Target, the chloroplastic ATP synthase epsilon chain (possibly one domain of it): MTLNLYVLTPKRILWDSEVKEIILSTASGKIGVLPNHAPIFTGLDIGVLKIRLNDQWFTMTLMGGAARIVNNEITVVAHDGEKGSDIDPQEAQQTLEIAQDS

Starting binder, a 74-residue minibinder: MRERLKKELKKFLKDFKKYKKKAEKEGSNDVIKFFEQVPEKYEFFFQLVFILKDKPFDEIEEFLENLLKVLENN

In silico complex, binder last:
Amino acid sequence: MTLNLYVLTPKRILWDSEVKEIILSTASGKIGVLPNHAPIFTGLDIGVLKIRLNDQWFTMTLMGGAARIVNNEITVVAHDGEKGSDIDPQEAQQTLEIAQDS
Amino acid sequence: MRERLKKELKKFLKDFKKYKKKAEKEGSNDVIKFFEQVPEKYEFFFQLVFILKDKPFDEIEEFLENLLKVLENN
């Protein structure tokens, strides 16, 4: 099962694909989103959006914005943002183990 | 998802521009008052622009128009 993730800024589309999981940074903390999550409408803090494709995590830095999650569709609009480096292998392995326990 | 978001943004931007014209006629830059009039169907766009509530209407409009341009060009 997958999520459809779409991330954009006023300058460009940063992401457009199916993904397995994301982690949002909000004012109230981090929110992990898996398929069939309840609807979310939230503002985003300056921080990192984490994205899981199968066995690998990717990151992007977002300078605030908003997210909408409904029916496995995730729309993220940020005021500015940039793809980060890949998450190192140790962090990717830890994240995979957490997702499996869920 | 892109086409649905584009359609929603166009509609929100039209309503934002109507309020902006009204506010300018009254000599107001009160973005918070616009947000009190925003229908519930625009909740996502409300969250999106709420960070810009202290900015001039022109800056908020430019932000929304640039988003629309990105959606139209991709």
């Amino acid at each position: 099962m997958t999520l459809n993730l779409y991330v954009l800024t006023p300058k460009r589309i940063l992401w457009d694909s199916e993904v397995k999981e994301i982690i949002l940074s909000t004012a109230s903390g981090k929110i992990g989103v898996l398929p069939n999550h309840a609807p979310i409408f939230t503002g985003l803090d300056i921080g990192v959006l984490k994205i899981r494709l199968n066995d690998q995590w990717f990151t992007m830095t977002l300078m605030g914005g908003a997210a909408r999650i409904v029916n496995n569709e995730i729309t993220v609009v940020a005021h500015d943002g940039e793809k980060g480096s890949d998450i190192d292998p140790q962090e990717a392995q830890q994240t995979l183990e957490i997702a499996q326990d869920s | 998802m892109r086409e649905r978001l584009k359609k929603e943004l166009k509609k929100f931007l039209k309503d934002f521009k109507k309020y902006k014209k009204k506010a300018e006629k009254e000599g107001s830059n009160d973005v918070i008052k616009f947000f009190e009039q925003v229908p519930e169907k625009y909740e996502f766009f409300f969250q999106l622009v709420f960070i810009l509530k202290d900015k001039p209407f022109d800056e908020i409009e430019e932000f929304l128009e640039n988003l629309l341009k990105v959606l139209e060009n991709n």

The epsilon chain is a small subunit of the enzyme that makes ATP in photosynthesis. The site is mostly the target's β-strands, edged by loop residues P10, K11 and H79. Much of it is nonpolar: Y6, L8, F41, A66, T75 and V77 lie close to the binder. Charge is supplied by the target's R68, E73, K11 and R12.

The starting binder met this surface with three helices. From helix 1, L5 touched Y6 and T75, while E8 formed a salt bridge with R68 and R4 one with E73. From helix 3, F44 covered F41, A66, A67, R68, T75 and V77, and L48 sat on G65, A66 and V77. From helix 4, F63, L67, V70 and L71 lined the strip from Y6 to I13.

Nothing here was measured in a laboratory: the structures are modelled, and each effect was called from a structure prediction model's score for the interface. At each step, edits were made to the template, the best design so far, and the result was compared with it.

## Step 1: N66D

Carrying N66D, the binder was predicted to form an interaction with the target that matched that of the template, here the starting design. The template stayed as it was. On helix 4, N66 had rested against the target's P10, and D66 did the same. The edit added a negative charge but kept a similar size, which may be why little changed beside an uncharged proline.

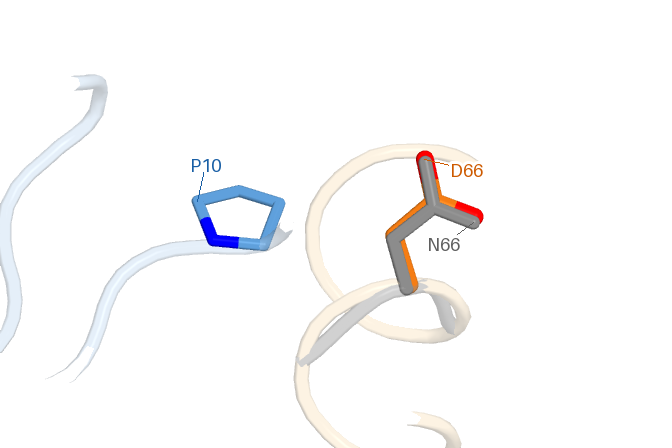
Close-up of N66D beside the target's P10, with the old side chain in gray, the new one in orange and the target in blue. Here and below, any dashes link polar atoms that lie close in one sampled model; some don't hold up in repeat predictions, and the text doesn't count them.

## Step 2: Q47N

Given Q47N, the variant was expected to equal the template in binding the target, so the starting design remained the template. Q47, on helix 3, had made only marginal contact with the target's T42, G43 and A66. The shorter N47 settled against T42 alone. Both side chains are polar amides, so a small effect at this lightly used position is plausible.

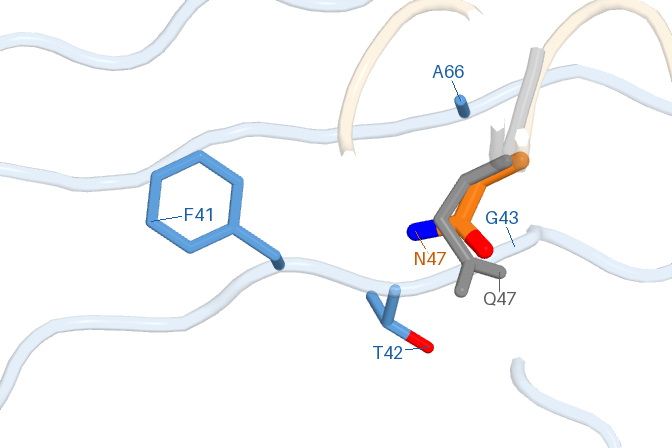
Close-up of Q47N near the target's F41, T42, G43 and A66.

## Step 3: R2L/E43R/F44M/N74D

R2L/E43R/F44M/N74D on the target: probable impairment, and the template was kept. L2 still touched the target's Y6, as R2 had, and D74 still touched I13, though it brought a negative charge near the target's D16. R43 lost E43's contact with F41. M44 kept F41, R68 and T75 but gave up A66, A67 and V77. The reduced nonpolar contact at position 44 may have contributed, but the four edits cannot be separated.

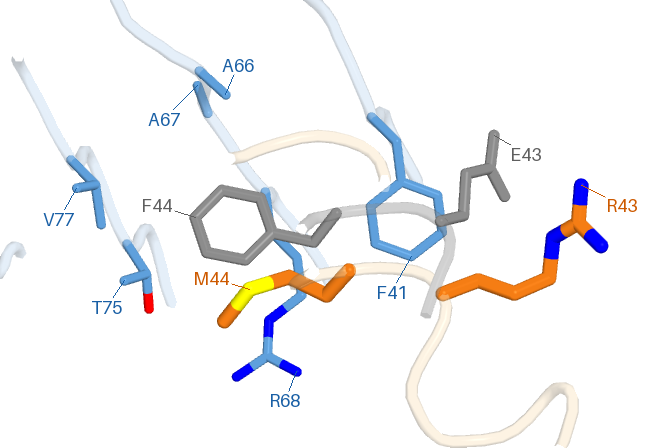
Close-up of F44M and E43R facing the target's F41, A66, A67, R68, T75 and V77.

## Step 4: R2A/E8D/V70E

Carrying R2A/E8D/V70E, the binder was predicted to form an interaction with the target that was much weaker than that of the template, which was therefore retained. Yet A2 still touched Y6, and D8 kept the salt bridge with R68. E70 held P10, K11 and R12, gained L8 and lost I13, while the unedited F44 let go of F41. These modest shifts don't explain so large a predicted loss, and no single edit can be blamed.

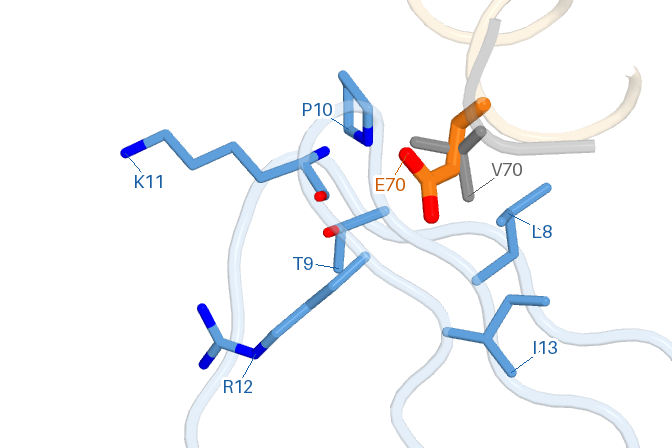
Close-up of V70E among the target's L8, T9, P10, K11, R12 and I13.

## Step 5: E8M/E43D/F44V

Given E8M/E43D/F44V, the variant was expected to equal the template in binding the target; the template did not change. M8 no longer engaged the target, so E8's salt bridge with R68 was gone. D43, however, formed a salt bridge with that same arginine. V44 kept only R68 and T75 of F44's contacts, and L48 lost G65, A66 and its backbone hydrogen bond to H79. New contacts from Q47 to F41 and from F50 to T42 and G43 appeared. The replacement acid beside R68 may have offset part of the loss.

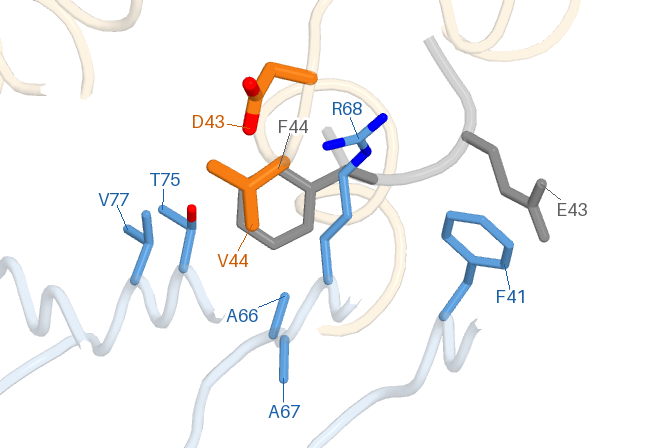
Close-up of F44V and E43D against the target's F41, A66, A67, R68, T75 and V77.

## Step 6: L48Y

L48Y on the target: probable impairment, so L48 stayed in the template. This leucine, on helix 3, had touched the target's G65, A66 and V77, and its backbone had hydrogen-bonded to H79. Y48 kept V77 and gained A78, but lost G65, A66 and the hydrogen bond. Tyrosine is bulkier and carries a polar hydroxyl, so it probably suited this small, nonpolar patch less well.

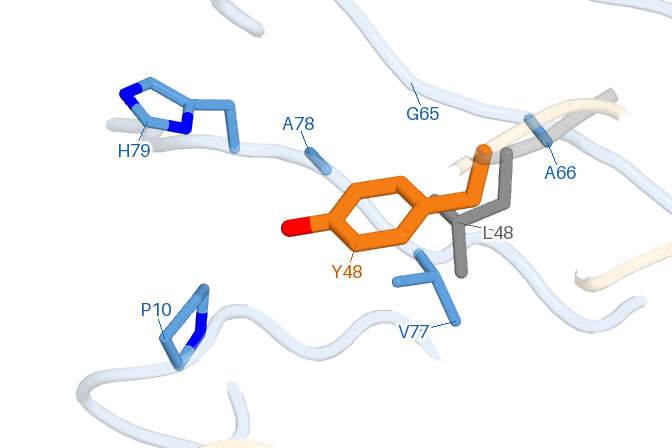
Close-up of L48Y near the target's P10, G65, A66, V77, A78 and H79.

## Step 7: R2K/K11E/Q47N

Carrying R2K/K11E/Q47N, the binder was predicted to form an interaction with the target that was stronger than that of the template. All three edits were carried forward. K2 kept R2's contact with the target's Y6 and its positive charge. Binder residue 11 had no lasting contact with the target before or after. N47 again rested on T42, and V70 lost I13. The contacts don't account for the gain; Q47N alone had made no clear difference, so the benefit may lie with the other two edits or with the combination.

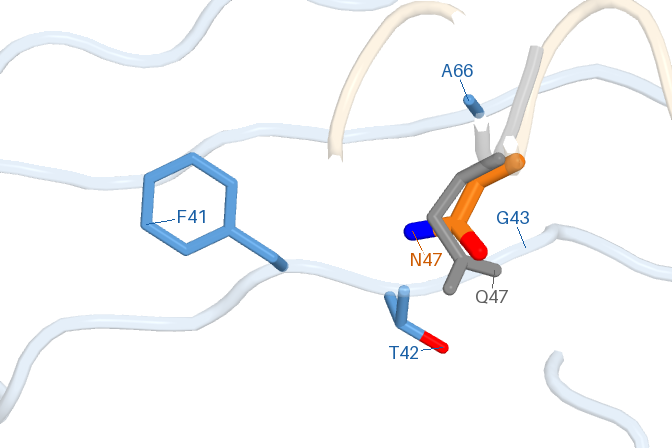
Close-up of Q47N near the target's F41, T42, G43 and A66, as modelled alongside R2K and K11E.

## Step 8: E8Q/L48N/V70Y

Given E8Q/L48N/V70Y, the variant was expected to fall far short of the template in binding the target, and the template stood. In the template, E8 paired with R68, L48 covered G65, A66 and V77, and V70 touched P10, K11 and R12. The variant's placement on the target was too uncertain for its new contacts to be read. The edits removed a charge facing an arginine and put a polar amide on a nonpolar patch, either of which could hurt, but their shares are unknown.

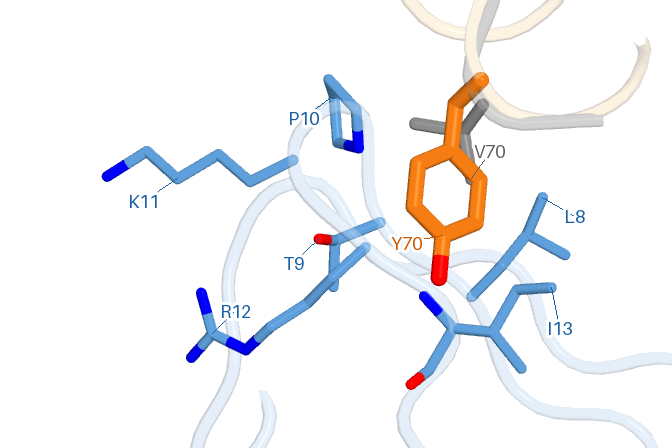
Close-up of V70Y near the target's L8, T9, P10, K11, R12 and I13, with the variant laid onto the earlier design's pose.

## Step 9: L5Q/I51N/L71E/N74M

L5Q/I51N/L71E/N74M on the target: probable impairment, and none of the four was kept. Q5 held T75 and gained a hydrogen bond to R68, but lost Y6. E71 still touched Y6 and L8 and added a hydrogen bond to Y6. N51 stayed on H79 and M74 on I13, while K2 gained a salt bridge with the target's D16. New polar contacts thus came with a weaker prediction, perhaps because two leucines had given way to polar side chains on a largely nonpolar surface.

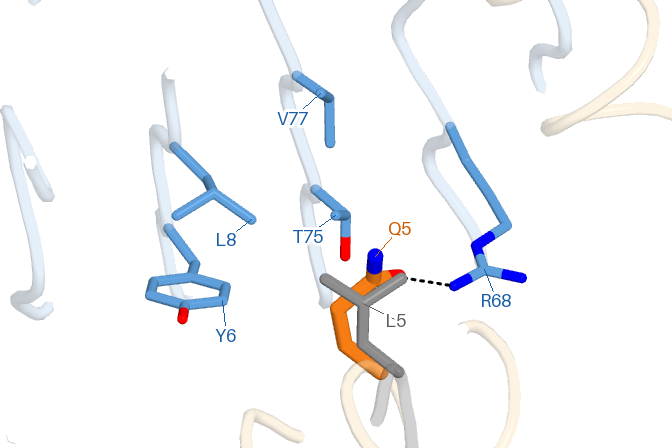
Close-up of L5Q near the target's Y6, L8, R68, T75 and V77.

## Step 10: E8I

Carrying E8I, the binder was predicted to form an interaction with the target that was much weaker than that of the template, so E8 was retained. This was a single edit, and the effect can be assigned to it. E8's salt bridge with R68 disappeared, and I8 found no stable partner on the target. Isoleucine has no charge to offer an arginine, which probably explains much of the loss. Elsewhere, F44 lost A67 and L48 lost G65.

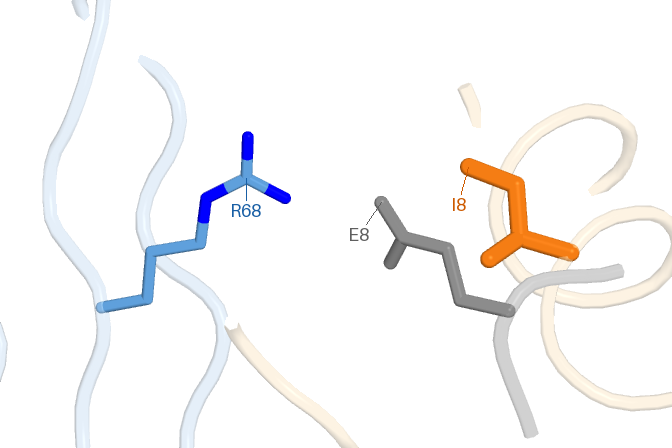
Close-up of E8I facing the target's R68.

## Step 11: F63I

Given F63I, the variant was expected to fall short of the template in binding the target, and F63 stayed. On helix 4, F63 had touched both P10 and H79 of the target; I63 kept only H79. Isoleucine is smaller and lacks the aromatic ring, so it probably covered this edge less well. I51 gained G43 and G64, but F44 lost F41 and L48 lost A66.

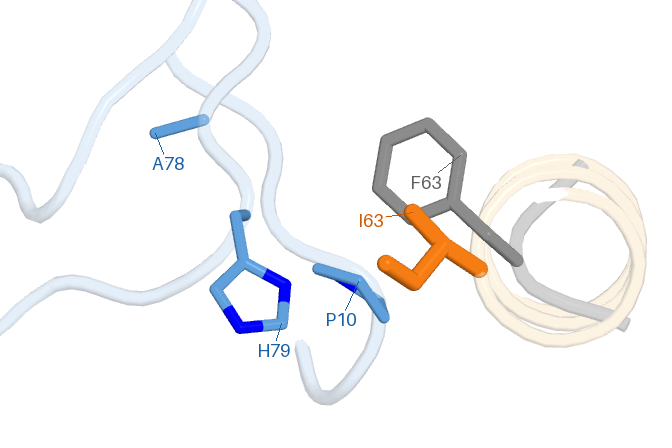
Close-up of F63I near the target's P10, A78 and H79.

## Step 12: I51G

I51G on the target: probable improvement, and G51 entered the template. I51, on helix 3, had rested against the target's H79. Glycine, with no side chain beyond a hydrogen, left only a trace of that contact. V70 gained L8, while M1 lost the target's own L5. The contacts don't explain why removing a side chain helped, but as a lone edit it does show that isoleucine was not needed here.

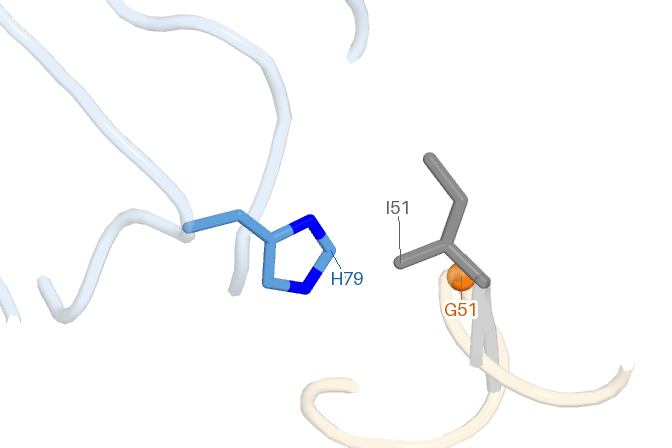
Close-up of I51G beside the target's H79.

## Step 13: E43L/F44D/L67N

Carrying E43L/F44D/L67N, the binder was predicted to form an interaction with the target that was much weaker than that of the template, which remained in place. L43 lost F41. D44 formed a salt bridge with R68 but abandoned F41, A66, A67, T75 and V77. N67 kept L8 and P10 but lost T9 and V77. One new ion pair probably could not repay so much lost nonpolar contact, though the three edits were not tested apart.

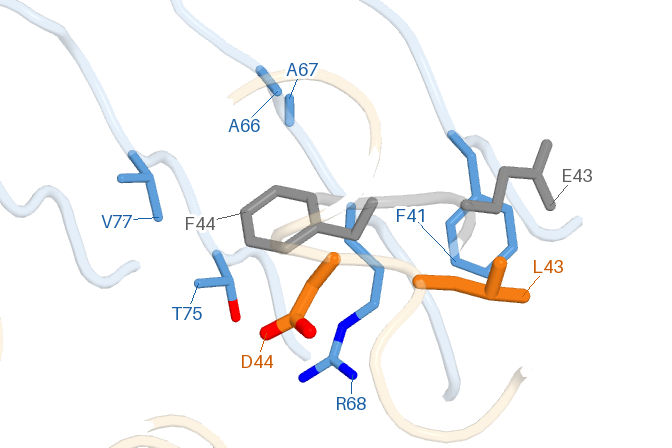
Close-up of F44D and E43L facing the target's F41, A66, A67, R68, T75 and V77.

## Step 14: F35L/L52I/N66D/L67T

Given F35L/L52I/N66D/L67T, the variant was expected to surpass the template in binding the target, and all four edits were carried forward. Residue 35 did not touch the target in either form. I52 kept L52's contact with H79, and D66 kept N66's with P10. T67 held only L8, where L67 had also reached T9, P10 and V77. The prediction improved despite this thinner contact, which the contacts leave unexplained. N66D alone had been neutral on the starting design.

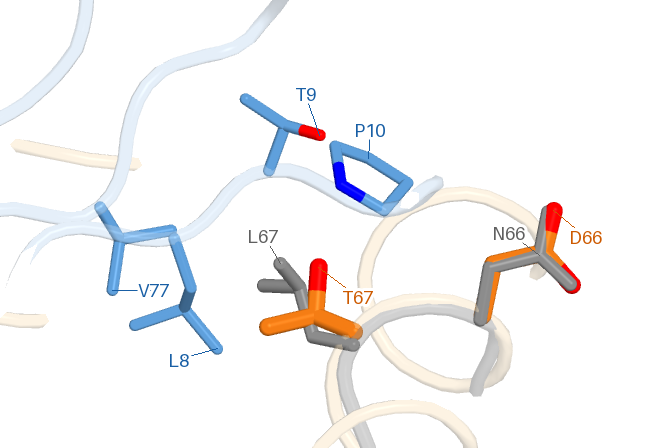
Close-up of L67T and N66D near the target's L8, T9, P10 and V77.

## Step 15: E8D/F44D/N47Q/T67L

E8D/F44D/N47Q/T67L on the target: large probable impairment, with the template unchanged. D8 lost the salt bridge with R68, and D44 kept only R68 from F44's broad set of contacts. Q47 exchanged T42 for G43. L67 regained T9, P10 and V77, without rescuing the prediction. Aspartate is smaller than phenylalanine and charged, so it was probably a poor cover for the nonpolar surface, but the loss belongs to the group.

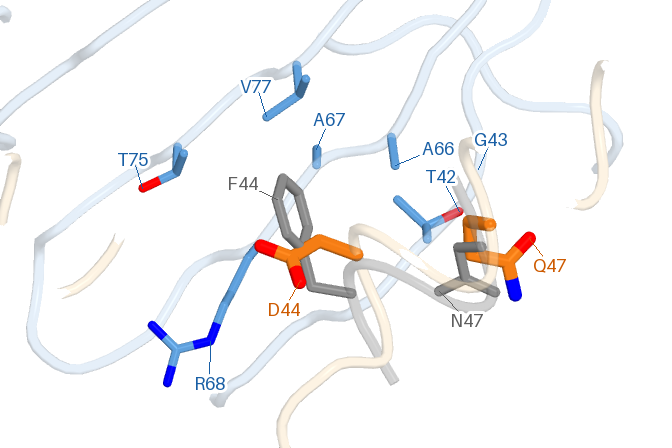
Close-up of F44D and N47Q near the target's T42, G43, A66, A67, R68, T75 and V77.

## Step 16: V70I

Carrying V70I, the binder was predicted to form an interaction with the target that matched that of the template, so V70 stayed. I70 kept the target's L8, P10, K11 and R12 and added I13. K2 gained a salt bridge with D16, while T67 lost L8 and R4 came near the like-charged R68. Valine and isoleucine are both nonpolar and differ little in size, which fits the small effect.

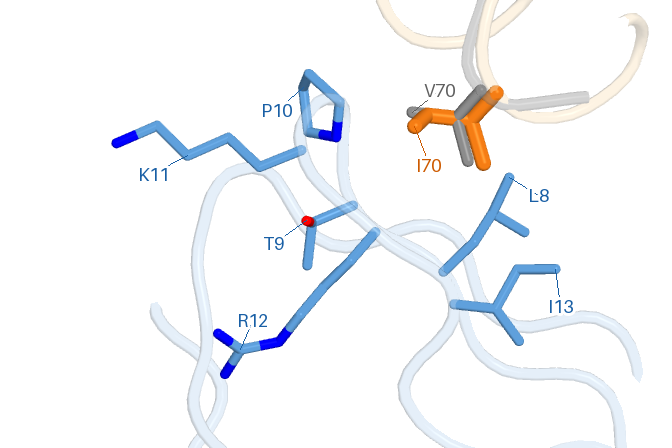
Close-up of V70I among the target's L8, T9, P10, K11, R12 and I13.

## Step 17: R4K/K18E/K25A/T67V

Given R4K/K18E/K25A/T67V, the variant was expected to equal the template in binding the target, and the template was left alone. Residues 4, 18 and 25 had no lasting contact with the target before or after; R4's original salt bridge with E73 was already absent from this template. V67 touched P10 and V77 in place of T67's L8. That exchange of one small side chain for another may have roughly balanced out.

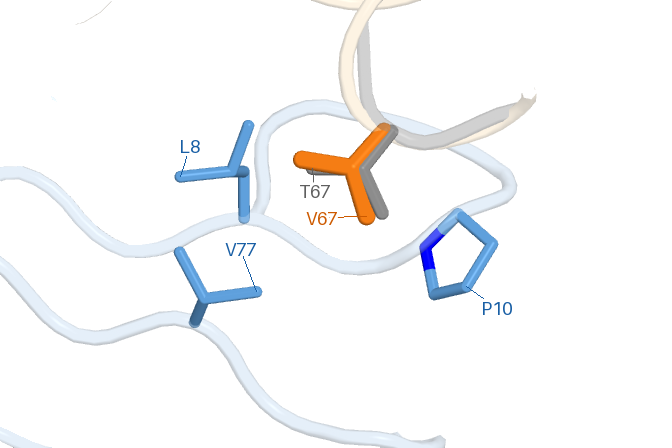
Close-up of T67V near the target's L8, P10 and V77.

## Step 18: G51Q/D66N/T67L/V70I

G51Q/D66N/T67L/V70I on the target: probable impairment, and the template held. Q51's side chain hydrogen-bonded to the backbone of the target's L44 and touched G65 and H79. N66 stayed on P10, L67 regained T9, P10 and V77, and I70 exchanged L8 for I13. More contacts therefore did not bring a better prediction, and the contacts don't say why. V70I alone had been neutral, so suspicion falls on the other edits or on the combination.

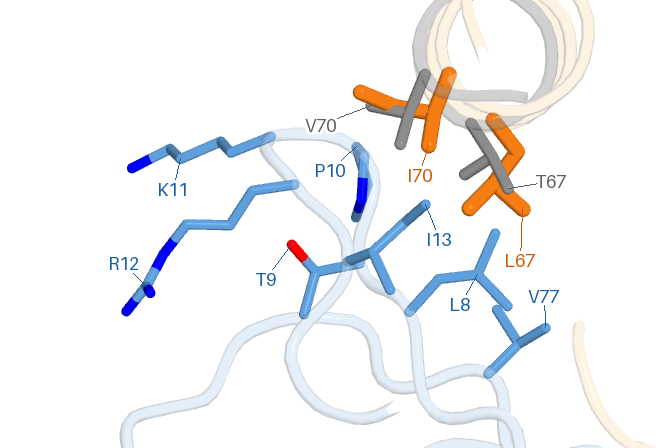
Close-up of V70I and T67L near the target's L8, T9, P10, K11, R12, I13 and V77.

## Step 19: L5A/F44D/N47E/L71N

Carrying L5A/F44D/N47E/L71N, the binder was predicted to form an interaction with the target that was much weaker than that of the template, which again stood. The template's L5 touched Y6 and T75, L71 touched Y6 and L8, and F44 covered six target residues. The variant could not be placed on the target with confidence, so its own contacts are unknown. Three large nonpolar side chains had become small or polar, a likely but unseparated cause.

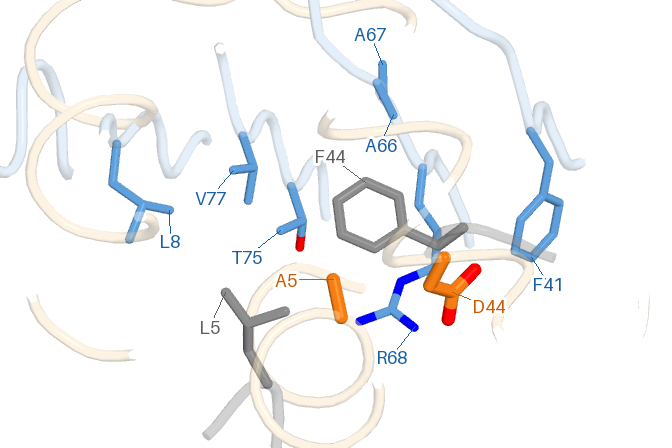
Close-up of F44D and L5A near the target's L8, F41, A66, A67, R68, T75 and V77, with the variant laid onto the earlier design's pose.

## The final design

The best design was the template from step 14, which carries R2K, K11E, F35L, Q47N, I51G, L52I, N66D and L67T. It was predicted to bind far more strongly than the starting design, with a confidently modelled interface.

Final binder: MKERLKKELKEFLKDFKKYKKKAEKEGSNDVIKFLEQVPEKYEFFFNLVFGIKDKPFDEIEEFLEDTLKVLENN

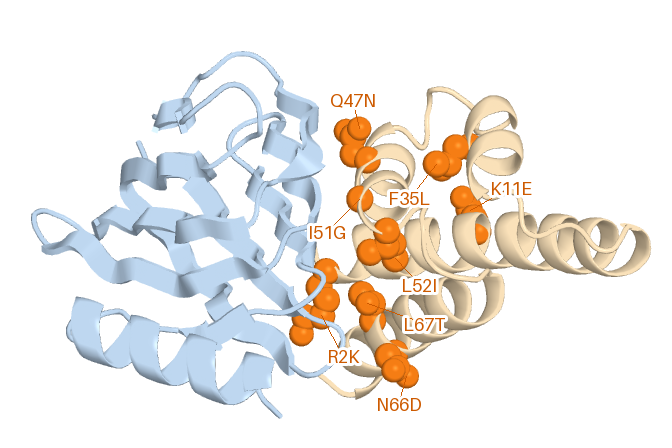
The whole final complex, with the target in pale blue, the binder in pale orange and the side chains that differ from the start as orange spheres.

## What this target wants from a binder

The predictions favor a nonpolar core with one well-placed acid. On helix 3, F44 spans F41 to V77 and L48 fills the patch at G65, A66 and V77. Tyrosine at 48 was weaker on its own. Aspartate at 44 appeared only in much weaker groups, although valine there was tolerated in one group.

At position 8, glutamate facing R68 is the clearest charge requirement: isoleucine alone was much weaker. Methionine was tolerated only in a group where D43 paired with R68 instead.

On helix 4, the predictions favor phenylalanine at 63, where isoleucine alone was weaker, and valine or isoleucine at 70, which were equivalent when tested singly. Leucines at 5 and 71 look worth keeping, since their polar or smaller replacements came only in weaker groups, though never alone.

Some positions ask for less. Glycine at 51 was better than isoleucine by itself. Asparagine and aspartate at 66 were equivalent on the starting design, as were glutamine and asparagine at 47. Threonine at 67 belonged to an improved group and valine to a neutral one, so a large side chain seems unnecessary there. Lysine at 2 also came with an improved group, but its own share is unknown.

What to avoid, on these predictions, is trading broad nonpolar contact for a single polar one, or leaving R68 without an acidic partner. Contact alone is an imperfect guide: two improvements came with less of it at the edited positions.